User: The target is small ribosomal subunit protein uS4 from an unclassified Parcubacteria organism, possibly just one domain.

Target sequence: MYKGPNRKFEKKQQQRFGDRRGGNRRMSGFGTQLLEKQRLRFVYGIREKVMKNYFAAASREGGDVVQAFRGLLERRLDNVVYRLGFASTRSQARQVVNHGHIFVNGRRINIPAHRVQPGDVVMIRTQSQNKGVFQPIKTTIKKHTPPAWMKLDADALSGTVVRIPSSQDVQDPINISLVVEFYSR

Starting nanobody: QVQLQESGGGLVQAGGSLKLSCTASGLISSINNMGWFRQIARKKREFVASIISKNGRTNYLDSVKGRFIISRDDAKNTLYLQMNSLKPEDTAVYYCAAIRYPPGGGPDGSKRYWGQGTQVTVSS

This is the structural model for those sequences.
């Protein structure tokens, strides 16, 4: 029911008085870039120092920095596990990798930052496939469509990296160009 | 160091067959994955087929599945690609590749090795 206007009005007045004057007006262009960079970090679950290292590596490649930067982020093993449908979130994918449930080229790799390459085969360890953490994916994986840079064998719970990913392979609203502008300052 | 040497390429008519070989030498004890890639003129190399050393599992590009067969002979340290029902679009330089994990490597500790390539040309 009607609660009276004073509660909402008081909250708006305090918010305007405190934060909005200082931040938004002086840094609208920089603030937009900073927010986009923070969104990208949260999507992949990586720390600022690691993100800066990916940007530096992408810049050294000598080509399209936007494509190279996104490619390095997409090639993380935790992200690949997520993209293949072996986990429902990247956070869960990171845990799955950390706990030793993922094989790359027949070798257990428990490093979420491990960089996949074309030809790599990423698989759920056979002895782990019946564990409870993987029960939810048993049915969803059969209908899962991985990005075009990977091939999924849903019956074997195995995926193959067939090429380097490009920005066209990623369907999120993050504007990588803004993040590149942020780090190019 | 791993050295890879391909052979068996050549000219063949559409519908024909070729068998590629790749002999590995050097520090081969830690090879985890071997495979074939191909490069069509002015394009990036694309994955064709691979075999995992530990369990023998094979993987294929969809467009070659059922026509190409990857195999290996561990006694000879040789990887094969039997290519059947060849099409003109299979024309490419075919490269052997190996992935090795040297002892003491970190998260980026894998090493990839390439052969020199062998030309396969399929005429119509």
């Amino acid at each position: 029911m009607y609660k009276g206007p004073n509660r909402k009005f008081e909250k708006k007045q305090q918010q305007r008085f405190g934060d909005r004057r200082g931040g938004n007006r002086r840094m609208s262009g920089f603030g937009t870039q900073l927010l986009e960079k923070q969104r990208l970090r949260f999507v992949y679950g990586i720390r600022e120092k690691v993100m800066k290292n990916y940007f530096a590596a992408a810049s050294r490649e000598g080509g399209d920095v936007v494509q190279a930067f996104r490619g390095l982020l997409e090639r993380r093993l935790d992200n690949v596990v997520y993209r293949l449908g072996f986990a429902s979130t990247r956070s869960q994918a990171r845990q799955v990798v950390n706990h030793g449930h993922i094989f790359v080229n027949g070798r257990r790799i428990n490093i979420p930052a491990h960089r996949v390459q074309p030809g790599d085969v990423v698989m759920i360890r056979t002895q782990s496939q019946n564990k409870g953490v993987f029960q939810p994916i048993k049915t969803t994986i059969k209908k899962h469509t991985p990005p075009a840079w990977m091939k999924l064998d849903a019956d074997a719970l195995s995926g193959t990296v067939v090429r380097i990913p490009s920005s066209q392979d990623v369907q999120d609203p993050i504007n990588i160009s803004l993040v590149v502008e942020f780090y190019s300052r | 160091q791993v050295q890879l040497q391909e052979s068996g390429g050549g000219l063949v008519q559409a519908g024909g067959s070729l068998k590629l070989s790749c002999t590995a030498s050097g520090l081969i004890s830690s090879i985890n994955n071997m495979g074939w890639f191909r490069q069509i003129a002015r394009k990036k190399r694309e994955f064709v087929a691979s075999i995992i050393s530990k369990n023998g599992r094979t993987n294929y590009l969809d467009s070659v599945k059922g026509r190409f067969i990857i195999s290996r002979d561990d006694a000879k340290n040789t990887l094969y690609l039997q290519m059947n029902s060849l099409k003109p679009e299979d024309t490419a330089v075919y490269y052997c590749a190996a992935i090795r994990y040297p002892p003491g490597g970190g998260p980026d500790g894998s090493k990839r090795y390439w052969g020199q390539g062998t030309q396969v040309t399929v005429s119509s």

Where is the site?

Expert: It covers target strands and loops from Val104 to Val121 and from Lys151 to Val162. Numbering runs sequentially along each chain, without an antibody scheme. All structures and binding outcomes here are computed, not measured.

User: Each candidate makes replacements in the incumbent, the best nanobody so far. What about Asn33→Phe with Tyr101→Phe?

Expert: Asn33 in CDR1 hydrogen-bonds to target Asn105 and the Gly119 backbone; Tyr101 in CDR3 rests against target Asn105 and Arg107. The candidate is predicted to bind far more weakly, with no reliable pose. Both replacements remove polar groups, so either could be responsible.

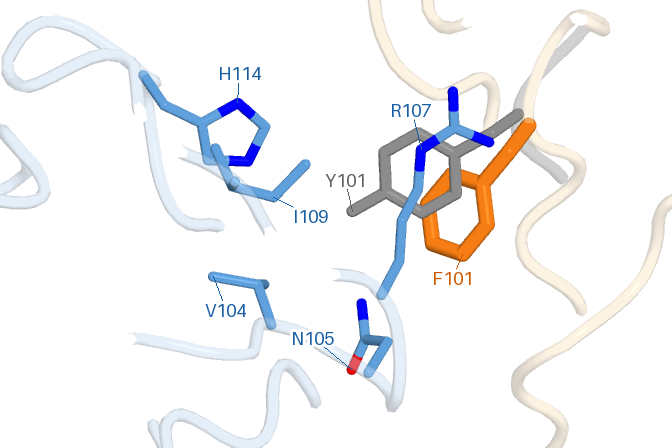
Tyr101→Phe overlaid near target Asn105 and Arg107, with the old side chain gray, the new orange and target residues blue. Here and below, any dashes link polar atoms that lie close in one sampled model; a bond that most other predictions lack is treated as absent in the text.

User: And Ser50→Ile, Lys54→Arg and Tyr101→Trp?

Expert: In CDR2, Ser50 grazes target Gly119 and Val121, and Lys54 grazes target Phe103 and Gly106. Tyr101 lies as before. Predicted binding is far tighter, making this the incumbent. Ile50 meets target Gly119 and Thr160, while Arg54 has no steady partner. Trp101 hydrogen-bonds to the backbone of target Val104 and Asn105 and reaches Ile109. Added packing and bonding may help, but the credit cannot be divided.

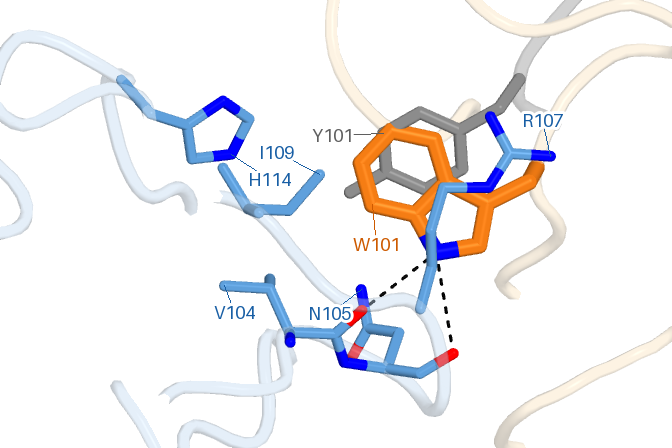
Tyr101→Trp beside target Val104, Asn105 and Ile109.

User: Ser110→Asn?

Expert: This CDR3 serine hydrogen-bonds to target Asn105 and Asp120, and through its backbone to Gln117. The candidate is predicted to bind much more weakly and lacks a dependable pose. An amide may be too large where the hydroxyl fits.

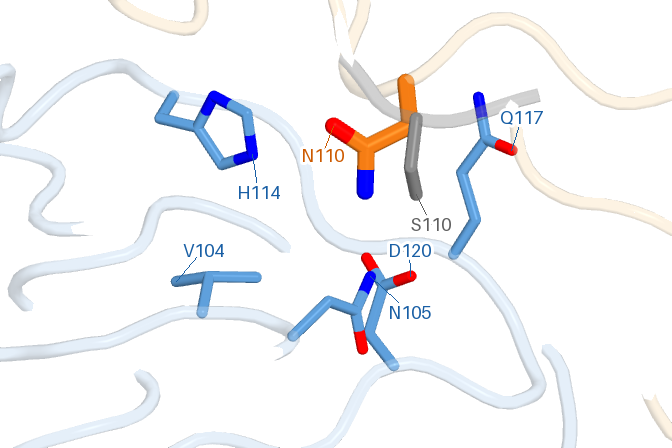
Ser110→Asn near target Asn105, Gln117 and Asp120.

User: What does Ile52→Leu do?

Expert: Ile52 in CDR2 leans on target Val121. Much weaker binding is predicted. Leucine keeps that contact, but Asn33 loses its bond to target Gly119, while Phe47 and Asn59 gain bonds to target Val162 and Thr160. Different branching may disturb the fit, though the contacts hardly explain so large a drop.

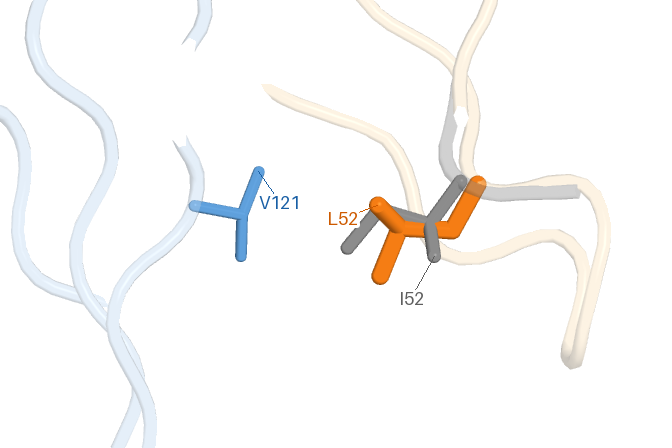
Ile52→Leu beside target Val121.

User: Asn32→Asp, Asn33→Phe and Trp101→Tyr together?

Expert: All three original residues hydrogen-bond to target Asn105, the first and last through its backbone. This candidate is expected to bind far more weakly, and no convincing pose emerges. Disrupting that shared network is a plausible cause.

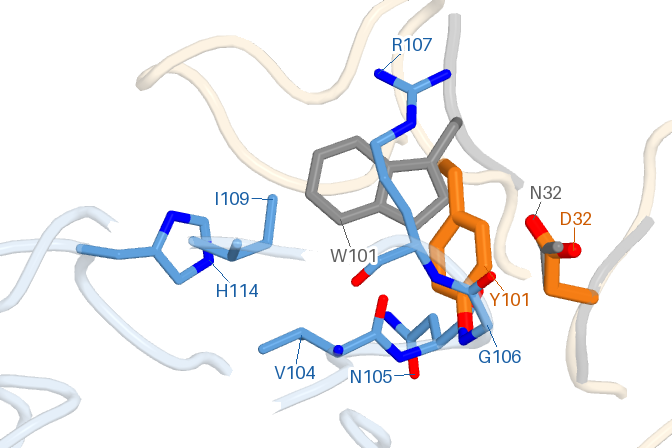
Trp101→Tyr and Asn32→Asp overlaid near target Val104, Asn105 and Arg107.

User: How about Ile52→Asp with Trp101→Tyr?

Expert: Ile52 covers target Val121, and Trp101 spans target Val104, Asn105, Arg107 and Ile109. Modelled binding is far weaker, with the placement uncertain. A charge beside valine is probably costly, though losing the tryptophan could also matter.

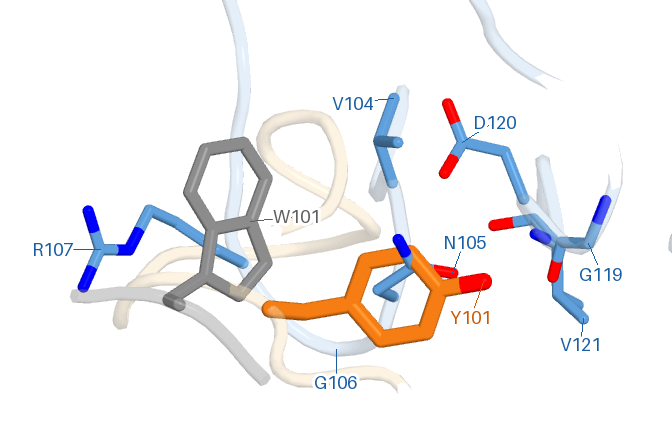
Trp101→Tyr overlaid near target Val104, Asn105 and Arg107.

User: Arg57→Ala?

Expert: Arg57 in CDR2 forms a salt bridge with target Asp153 and touches Ala156. The candidate is predicted to bind far more weakly, without a trustworthy pose. Alanine presumably lacks the reach and charge for this acidic edge.

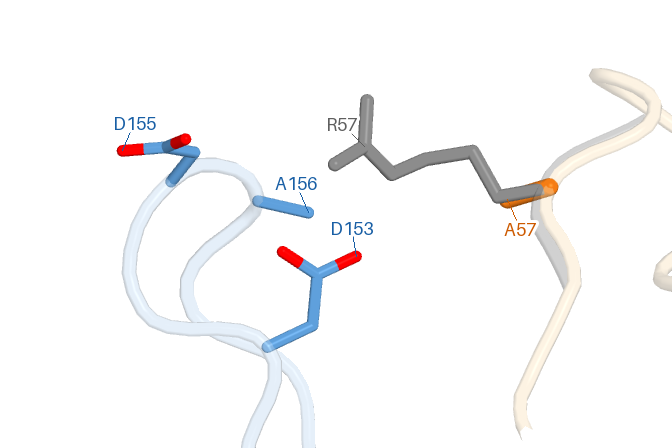
Arg57→Ala overlaid near target Asp153, Asp155 and Ala156.

User: What happens with Trp101→Asn?

Expert: The tryptophan bonds to the backbone of target Val104 and Asn105 and lies against Arg107 and Ile109. Tighter binding is predicted, so this becomes the incumbent. Asn101 hydrogen-bonds to target Asn105 and the Val104 backbone, and still touches Ile109. The pose shifts: Asn59 gains a bond to target Thr160, while Arg57 loses its salt bridge. Well-placed hydrogen bonds seem to matter more here than bulk.

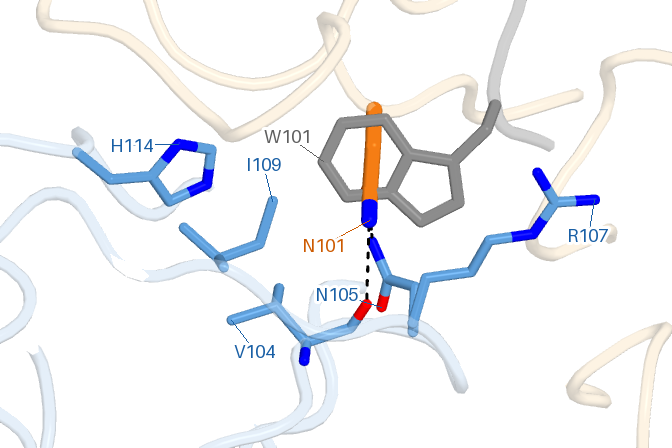
Trp101→Asn beside target Val104, Asn105 and Ile109.

User: And Ile52→Thr?

Expert: Ile52 still sits against target Val121. This candidate is predicted to bind more weakly. Threonine makes no lasting contact, and Arg112 loses its hydrogen bond to target Gln117. It branches like isoleucine but is probably too short and polar.

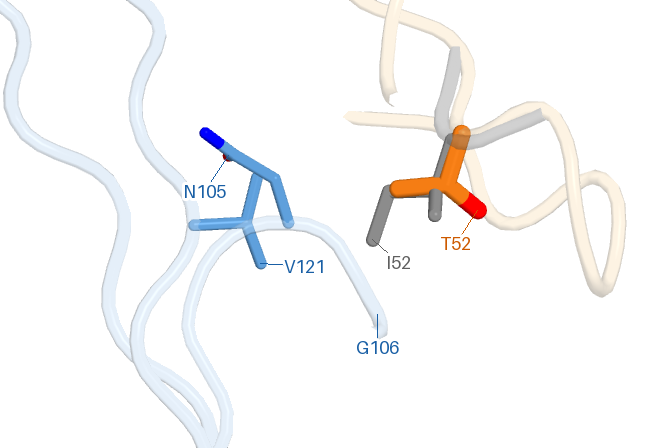
Ile52→Thr near target Asn105 and Val121.

User: Asn101→Tyr, Asp108→Tyr and Ser110→Asn?

Expert: Asn101 bonds to target Val104 and Asn105, Asp108 skims target Arg115 and Gln117, and Ser110 bonds to target Gln117 and Asp120. Predicted binding is much weaker, with no settled pose. Ser110→Asn is harmful alone in an earlier candidate and may suffice here.

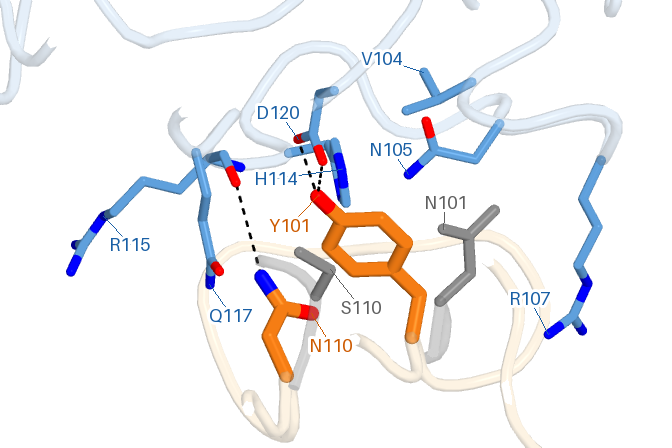
Asn101→Tyr and Ser110→Asn near target Asn105, Gln117 and Asp120.

User: What about Gly104→Ile?

Expert: This CDR3 glycine brushes target Ile109, Asn110 and Ile111. Binding is predicted to be about unchanged, and the incumbent stays. Isoleucine nestles against target Ile111, but Asn101 loses contact with target Ile109, perhaps cancelling the gain.

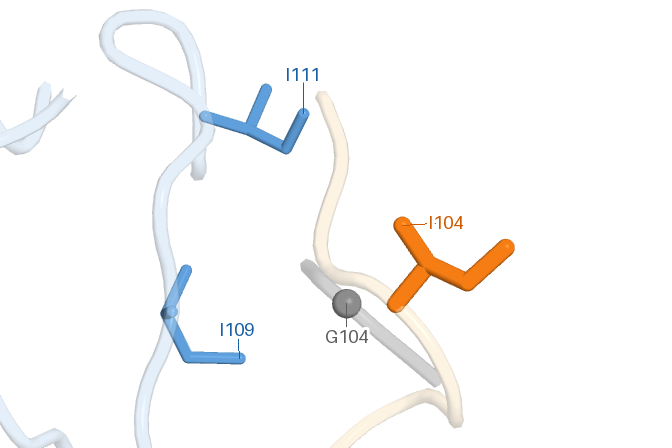
Gly104→Ile beside target Ile109 and Ile111.

User: Asn33→Tyr with Gly106→Glu?

Expert: Asn33 bonds to target Asn105 and Gly119, while the binder's Gly106 uses its backbone to bond with target His114 and Arg115. The pair is predicted to bind far more weakly and yields no credible pose. Either larger side chain might crowd these close contacts.

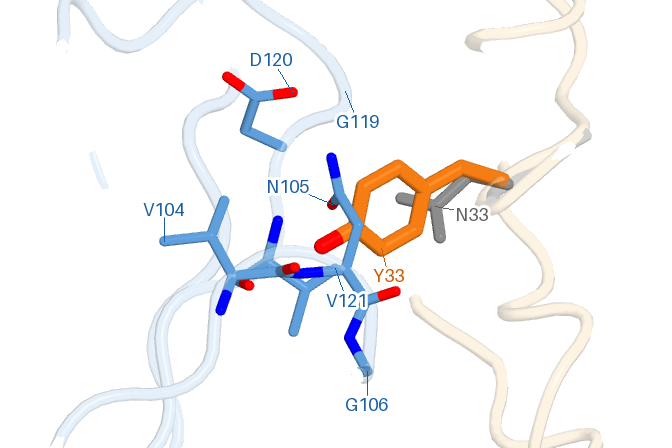
Asn33→Tyr overlaid near target Asn105, Gly119 and Asp120.

User: And Asn33→Tyr with Gly106→Arg and Pro107→Val?

Expert: Beyond those same Asn33 and Gly106 contacts, Pro107 makes a backbone bond to target Arg115. Far weaker binding is predicted, again without a clear pose. Replacing glycine and proline could reshape CDR3, but the tyrosine obscures their effect.

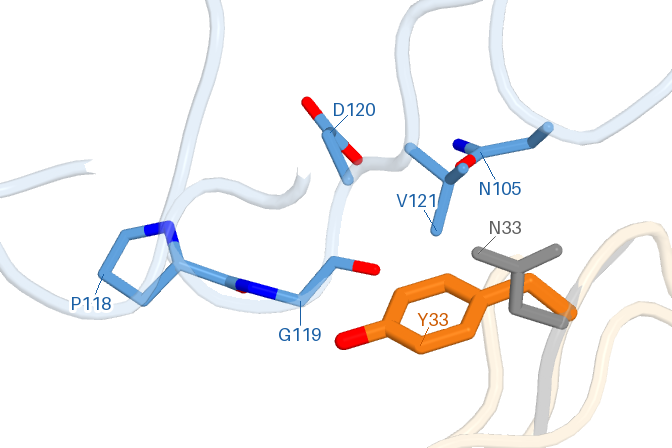
Asn33→Tyr overlaid near target Asn105, Pro118 and Gly119.

User: Gly104→Ala with Ser110→Ile?

Expert: Gly104 lightly touches target Ile109 through Ile111; Ser110 bonds to target Gln117 and Asp120. The candidate is expected to bind much more weakly. The pose moves, Ala104 has no stable partner, and Ile110 makes only glancing contacts. Since position 104 tolerates isoleucine, the bulkier, nonpolar residue at 110 is the likelier cause.

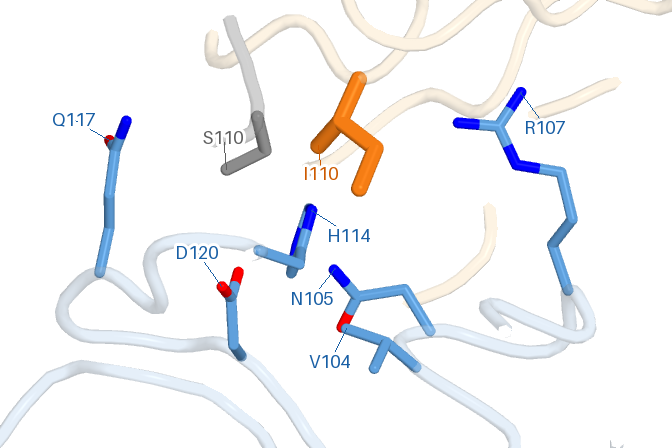
Ser110→Ile near target Asn105, His114 and Asp120.

User: What does Asn33→Gln do?

Expert: Asn33 links target Asn105 with the Gly119 backbone. Computed binding is far weaker, and the pose is unreliable. Glutamine keeps the amide but adds a carbon, suggesting that length matters as well as polarity.

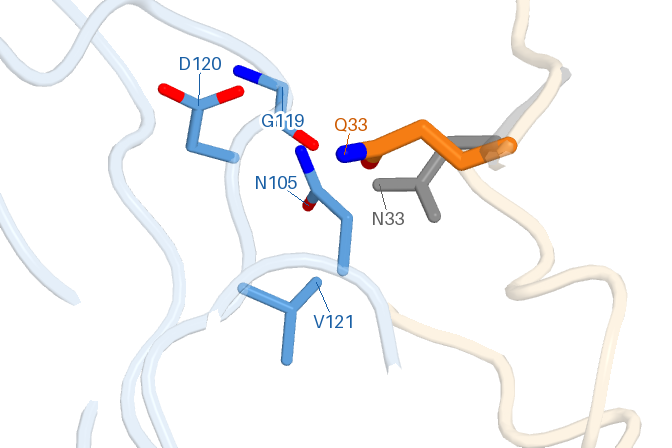
Asn33→Gln overlaid near target Asn105 and Gly119.

User: Ile50→Ser with Ile99→Thr?

Expert: Both isoleucines, in CDR2 and CDR3 respectively, press against target Gly119. This candidate is predicted to bind more tightly and becomes the incumbent. The new residues only skim the target, but Ile52 now reaches target Asn105, Arg54 meets target Arg107 despite their like charges, and Arg57 regains target Asp153. Ser110 loses its bond to target Asp120, and Arg112 its bond to target Gln117. Less bulk may let CDR2 settle closer, though neither replacement is isolated.

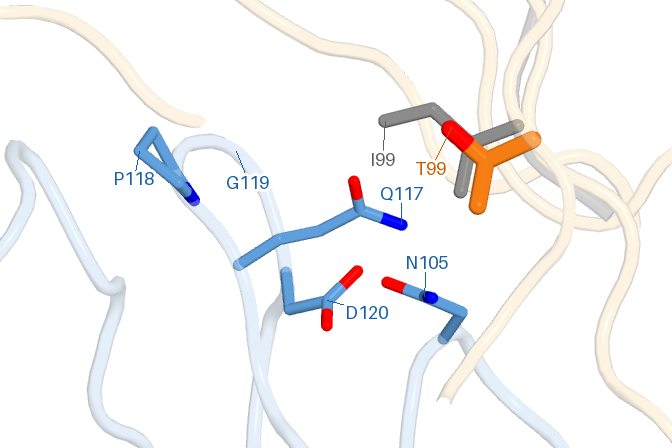
Ile99→Thr near target Asn105, Gly119 and Asp120.

User: Which design is best overall?

Expert: That last one, predicted to bind far more tightly than the start, with a confidently modelled interface. It carries Lys54→Arg, Ile99→Thr and Tyr101→Asn, with position 50 back to serine.

Final sequence: QVQLQESGGGLVQAGGSLKLSCTASGLISSINNMGWFRQIARKKREFVASIISRNGRTNYLDSVKGRFIISRDDAKNTLYLQMNSLKPEDTAVYYCAATRNPPGGGPDGSKRYWGQGTQVTVSS

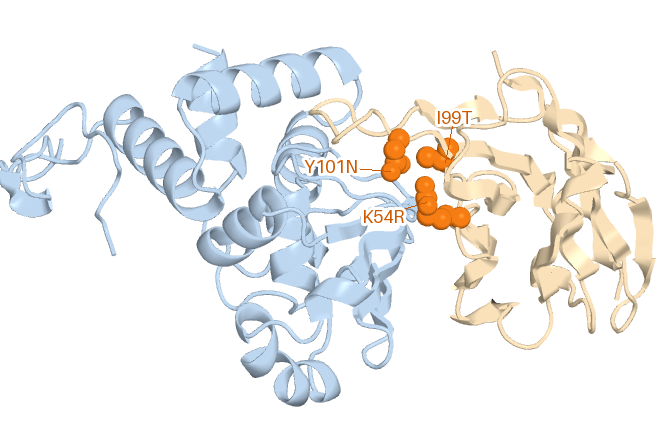
The final complex, with target pale blue, binder pale orange and side chains that differ from the start as orange spheres.

User: What does this target want from a binder?

Expert: The predictions favor short amides at binder positions 33 and 101, bonding to target Asn105 and nearby backbone. They favor isoleucine at 52 against target Val121, arginine at 57 facing target Asp153, and a small serine at 110. The binder's Gly106 and Pro107 supply backbone bonds to target His114 and Arg115.

Other contacts persist untested: framework Phe37 and Phe47 cover target Pro118 and Val162, while binder Asp62 and Arg112 form salt bridges with target Lys151 and Asp120.

The predictions argue against lengthening position 33, enlarging 110, truncating 57 or replacing Ile52, even with leucine. In the final setting, they also prefer small polar residues at 50 and 99 to a pair of isoleucines.